The target was PhoU, a bacterial accessory protein of the phosphate-specific transport system: MLTEKMAELKHRLIEYATLVEGMINKSIKGLLEKDENLLEDVIEREEPKANNYDREIDETCTALIAQFEPMAKDLRTVVTILKMNKDLERMADHAVNISESSLFLIARPLVKPLDDVRSMAKTASMMLKDSIDAFVHENVALARDVCNRDDFVDTVGEKILDDMAGFIREKRDGVRRSLHVMRIAHNLERVADISTNICEEVIYIVEGKDIKHHKDEEREAEHGPAI

The starting binder was a nanobody of 117 residues: QVQLVESGGGLVQSGDSLRLSCTASGRGFSNLLLGWYRQAPGKRRELVADILNPENIDYADSVKGRFTISRDNTKDTVYLQMNSLKPEDTAVYYCNAISVTSLGDYWGKGTQVTVSS

The site was largely helical, centred on a stretch of PhoU where the hydrophobic Val175, Leu179 and Met182 lay among Arg176, His180, Arg183 and His186. The nanobody covered it with all three CDR loops and part of its framework, while its Arg44 formed salt bridges with the target's Glu36 and Glu40. Residues are numbered sequentially along each chain, with no antibody numbering scheme.

All structures and outcomes here were computed, and no affinity was measured. Each variant was built on and compared with the parent sequence, meaning the best design up to that point.

## Variant 1: L33D and G35T

After L33D and G35T in CDR1, the binder showed a large loss in predicted affinity relative to the parent sequence. The binder's Leu33 had rested against the target's Arg176 and Leu179, and Gly35 had just grazed Arg176. The variant could not be placed on the target reliably. Aspartate may have been a poor neighbour for a leucine, or threonine may have needed room that glycine had left free, but the two effects could not be separated.

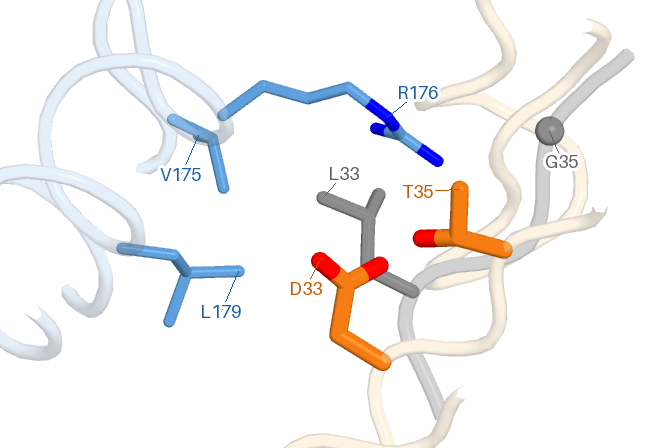
The L33D and G35T substitutions beside Val175, Arg176 and Leu179, with old side chains in gray, new ones in orange and target residues in blue. Here and below, any dashes link polar atoms that lie close in one sampled model; the text goes by what most predictions agree on, which may be fewer bonds.

## Variant 2: D50T

As far as predicted binding went, D50T in CDR2 was strongly detrimental. The binder's Asp50 had lain against the target's Arg176 and formed a salt bridge with it. With threonine there, no dependable complex emerged. The substitution removed a charge and also added a branch close to the backbone, and this variant alone could not show which mattered.

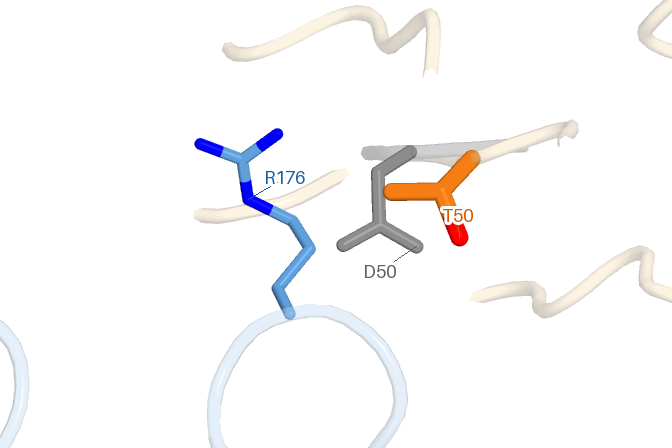
The D50T substitution beside the target's Arg176.

## Variant 3: D50S

Relative to the parent sequence, D50S seemed to favor complex formation greatly in the prediction. Ser50 replaced the salt bridge with a hydrogen bond to the target's Arg176, and the backbone of the binder's Leu34 gained another to the same arginine.

The negative charge was evidently dispensable. Serine and threonine both offer a hydroxyl, so their opposite outcomes suggested a tight space, where the smallest of the three side chains let Arg176 settle and threonine's extra methyl group got in the way. D50S was carried forward.

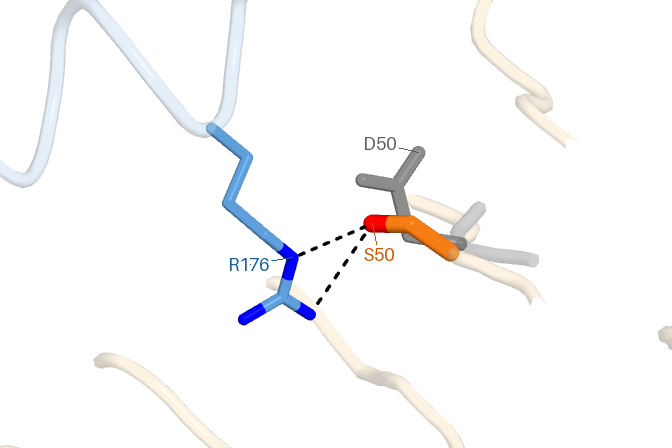
The D50S substitution next to the target's Arg176.

## Variant 4: N56R

The N56R variant was predicted to bind far less strongly than the parent sequence. Asn56, in CDR2, had leaned on the target's Val175, and the arginine version yielded no trustworthy binding geometry. A long, positive side chain may have been hard to accommodate near the target's Lys171 and Arg172, though there were no new contacts to check that against.

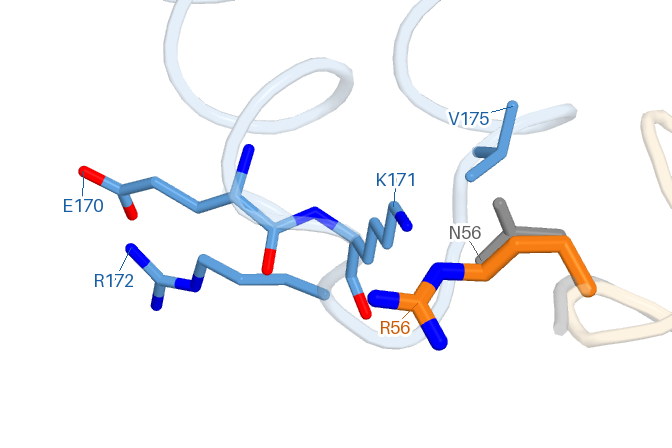
The N56R variant laid onto the parent's pose, with the target's Glu170, Lys171, Arg172 and Val175.

## Variant 5: S102N and D105W

With S102N and D105W engineered into CDR3, the binder was expected to be a much looser partner for PhoU. Its Ser102 had only brushed the target's His186, while Asp105 had sat against the target's Arg183, close to the like charge of Glu100. The variant's position on the target was uncertain. Tryptophan's bulk was a plausible culprit in this polar spot, but neither substitution was tested alone.

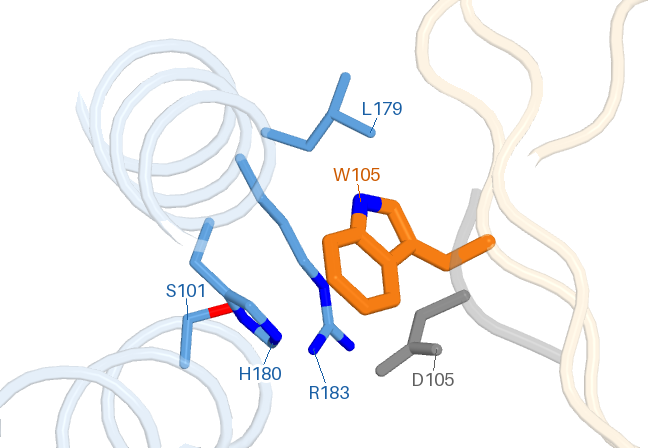
The D105W substitution among the target's Ser101, Leu179, His180 and Arg183.

## Variant 6: S50T and L103F

After S50T and L103F, predicted affinity fell far below that of the parent sequence. The binder's Ser50 had hydrogen-bonded to the target's Arg176. Leu103, in CDR3, had touched the target's Met182 and His186 and made a backbone hydrogen bond to Arg183. No convincing complex was found for the pair. Suspicion fell on Thr50, given its earlier showing, although this variant could not separate it from the phenylalanine.

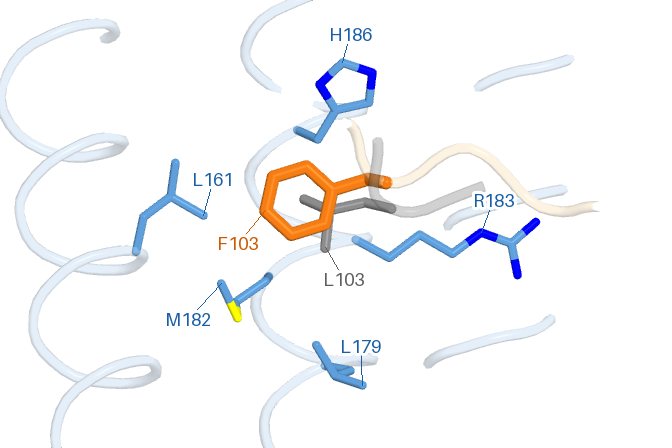
The L103F substitution with the target's Leu161, Leu179, Met182, Arg183 and His186.

## Variant 7: L103F

For predicted binding to the target, L103F on its own was beneficial. Phe103 kept the backbone hydrogen bond to the target's Arg183 and the contacts with Met182 and His186, and it now also pressed against Leu179 and Arg183. The broad aromatic ring probably covered this partly hydrophobic face of the helix more fully than leucine had. The result also pointed to Thr50 as the liability in the previous variant. L103F joined D50S in the parent sequence.

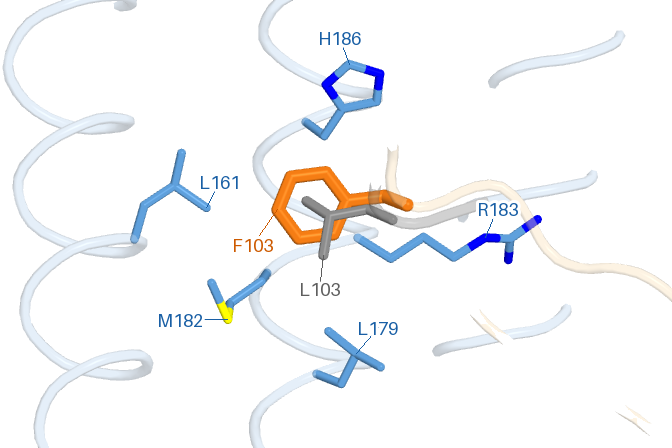
The L103F substitution amid the target's Leu161, Leu179, Met182, Arg183 and His186.

## Variant 8: N56R with Phe103 in place

Relative to the updated parent sequence, N56R seemed to disfavor the modelled complex heavily. The binder's residue 56 traded its contact with the target's Val175 for a hydrogen bond to the backbone of Ile168, and the nanobody shifted on the site. The binder's Leu34 lost its backbone hydrogen bond to Arg176, and Glu55 lost contact with the target's Lys171. One new bond apparently did not make up for the disturbance elsewhere. Asn56 stayed.

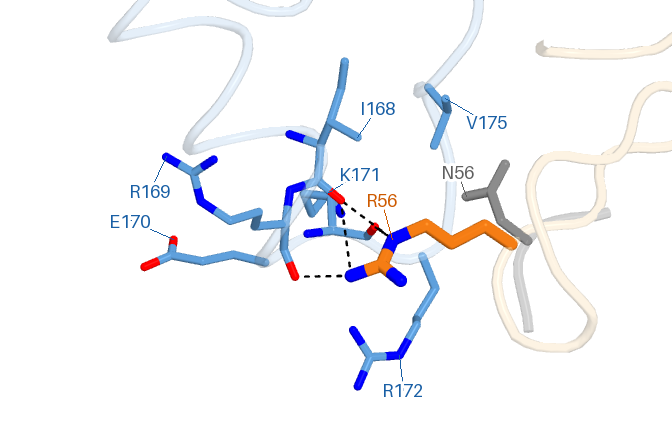
The N56R substitution near the target's Ile168, Arg169, Glu170, Lys171, Arg172 and Val175.

## Variant 9: G35S

The G35S variant was computed to bind much less strongly than the parent sequence. The binder's Gly35 had made only glancing contact with the target's Arg176, yet with serine there the complex could not be modelled with confidence. The glycine probably mattered for the space it left beside the arginine. That reading also fitted the earlier variant carrying Thr35.

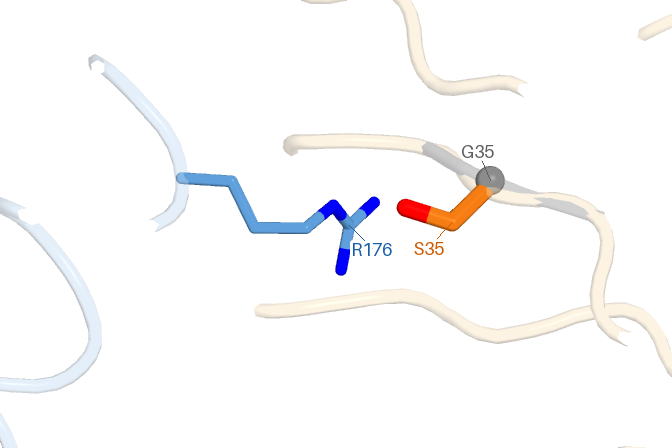
The G35S variant laid onto the parent's pose, beside the target's Arg176.

## Variant 10: N56R and D105N

With N56R and D105N engineered in together, the binder became a tighter predicted partner for PhoU. Arg56 kept the contact with the target's Val175, lay along Arg169, and hydrogen-bonded to the backbones of Ile168 and Arg169. Asn105 stayed against the target's Arg183, giving up the salt bridge that Asp105 had made in the parent but also ending its like-charge encounter with Glu100. Elsewhere, the binder's Glu55 lost contact with the target's Lys171, and its Asp58 was no longer close to the target's Asp173.

N56R alone had fared much worse on this same parent, so D105N made the difference when arginine was present. Relief of repulsion may have let the nanobody sit where Arg56 could be useful. D105N was never tried alone, which left the arginine's own contribution unknown. Both substitutions were carried forward.

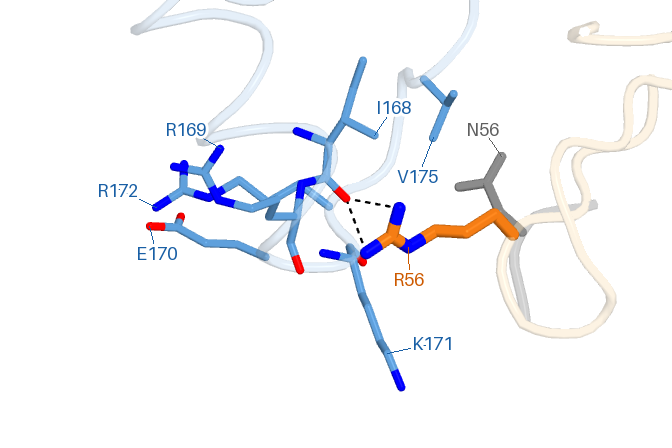
The N56R substitution alongside the target's Ile168, Arg169, Glu170, Lys171, Arg172 and Val175.

## Variant 11: I98M

After I98M in CDR3, the binder's predicted affinity was about level with that of the parent sequence. Like isoleucine, Met98 touched the target's Leu179 and His180, and it also reached Arg183. The binder's Arg56 picked up a contact with the target's Arg172, while its Leu52 lost one with Val175. These changes may have roughly cancelled, with either hydrophobic side chain serving at position 98. Ile98 was retained.

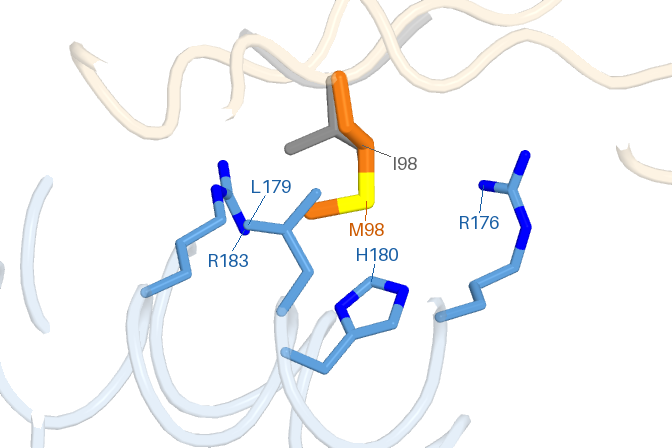
The I98M substitution with the target's Arg176, Leu179, His180 and Arg183.

## Variant 12: N96L

In terms of modelled binding, N96L was severely detrimental. Asn96, at the base of CDR3, had hydrogen-bonded to the target's Arg176, and the leucine variant had no reliable placement. Leucine is similar in size but cannot accept a hydrogen bond, so it probably left a charged group enclosed with one partner too few.

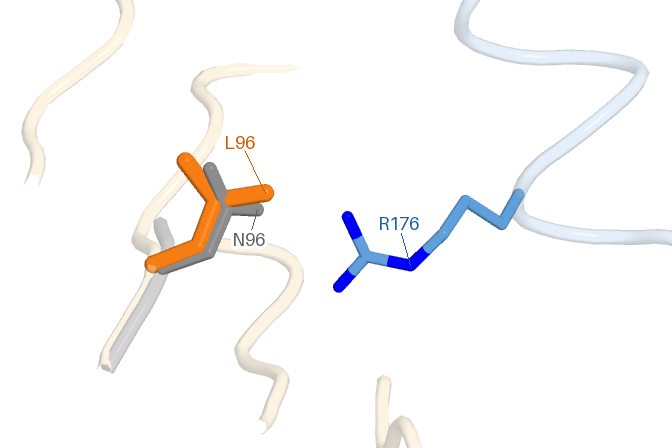
The N96L variant laid onto the parent's pose, next to the target's Arg176.

## Variant 13: V100G

Compared with the parent sequence, V100G seemed to leave predicted complex formation essentially unaffected. The binder's Val100, in CDR3, had rested on the target's Leu179, which glycine hardly reached. Meanwhile, the binder's Arg56 moved one hydrogen bond from the backbone of the target's Arg169 to that of Arg172. The valine's contact appeared to be worth little, perhaps because the binder's Leu33, Ile98 and Phe103 already surrounded Leu179. The parent was unchanged.

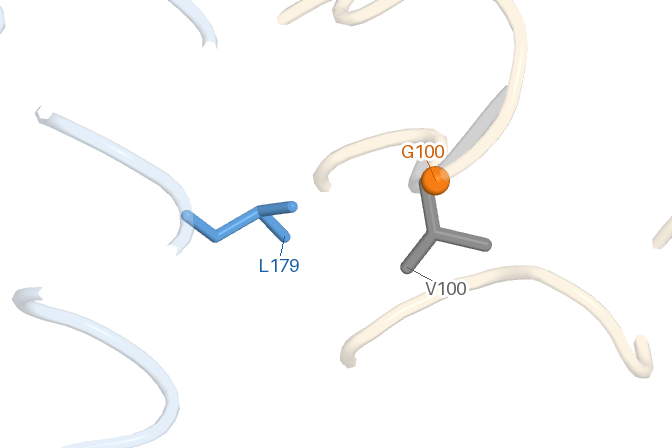
The V100G substitution beside the target's Leu179.

## Variant 14: V100I

The V100I variant was predicted to bind about as strongly as the parent sequence. The binder's Ile100 met the target's Leu179 just as valine had, and its extra carbon found no new partner. With glycine, valine and isoleucine performing alike, this position seemed to contribute little. Val100 remained.

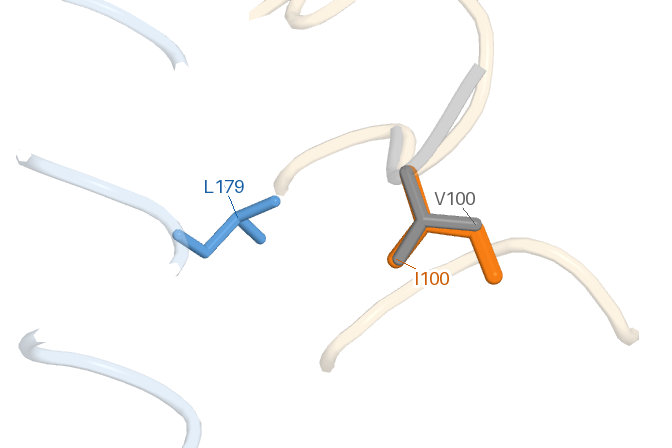
The V100I substitution next to the target's Leu179.

## What the predictions favored

The best design carried D50S, N56R, L103F and D105N. Its interface was modelled with confidence, and its predicted binding was far better than that of the starting nanobody.

Its sequence was: QVQLVESGGGLVQSGDSLRLSCTASGRGFSNLLLGWYRQAPGKRRELVASILNPERIDYADSVKGRFTISRDNTKDTVYLQMNSLKPEDTAVYYCNAISVTSFGNYWGKGTQVTVSS

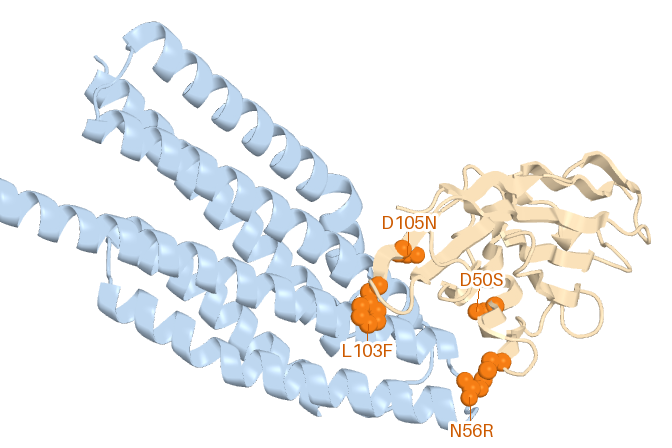
The whole final complex, with the target in pale blue, the binder in pale orange and the side chains that differ from the start as orange spheres.

Above all, the predictions favored a roomy, polar setting for the target's Arg176. The binder supplied hydrogen bonds from Ser50, Asn96 and the Leu34 backbone, with Gly35 apparently leaving space. Serine at 50 did better than the salt-bridging aspartate.

Along the target's helix from Val175 to His186, the favored design offered hydrophobic cover from Leu33, Leu52, Ile98 and an aromatic Phe103. Methionine served about equally at 98, and position 100 tolerated all three residues tried. The framework completed the interface, with Tyr37 and Leu47 against the target's Phe104 and Arg44 paired with Glu36 and Glu40, though none of these was varied.

At the edges, the predictions favored Arg56 reaching the target's backbone only when accompanied by a neutral Asn105 beside the target's Arg183. The choices to avoid were Arg56 with Asp105 still in place and, around the target's Arg176, threonine at 50, leucine at 96 or even a side chain as small as serine at 35.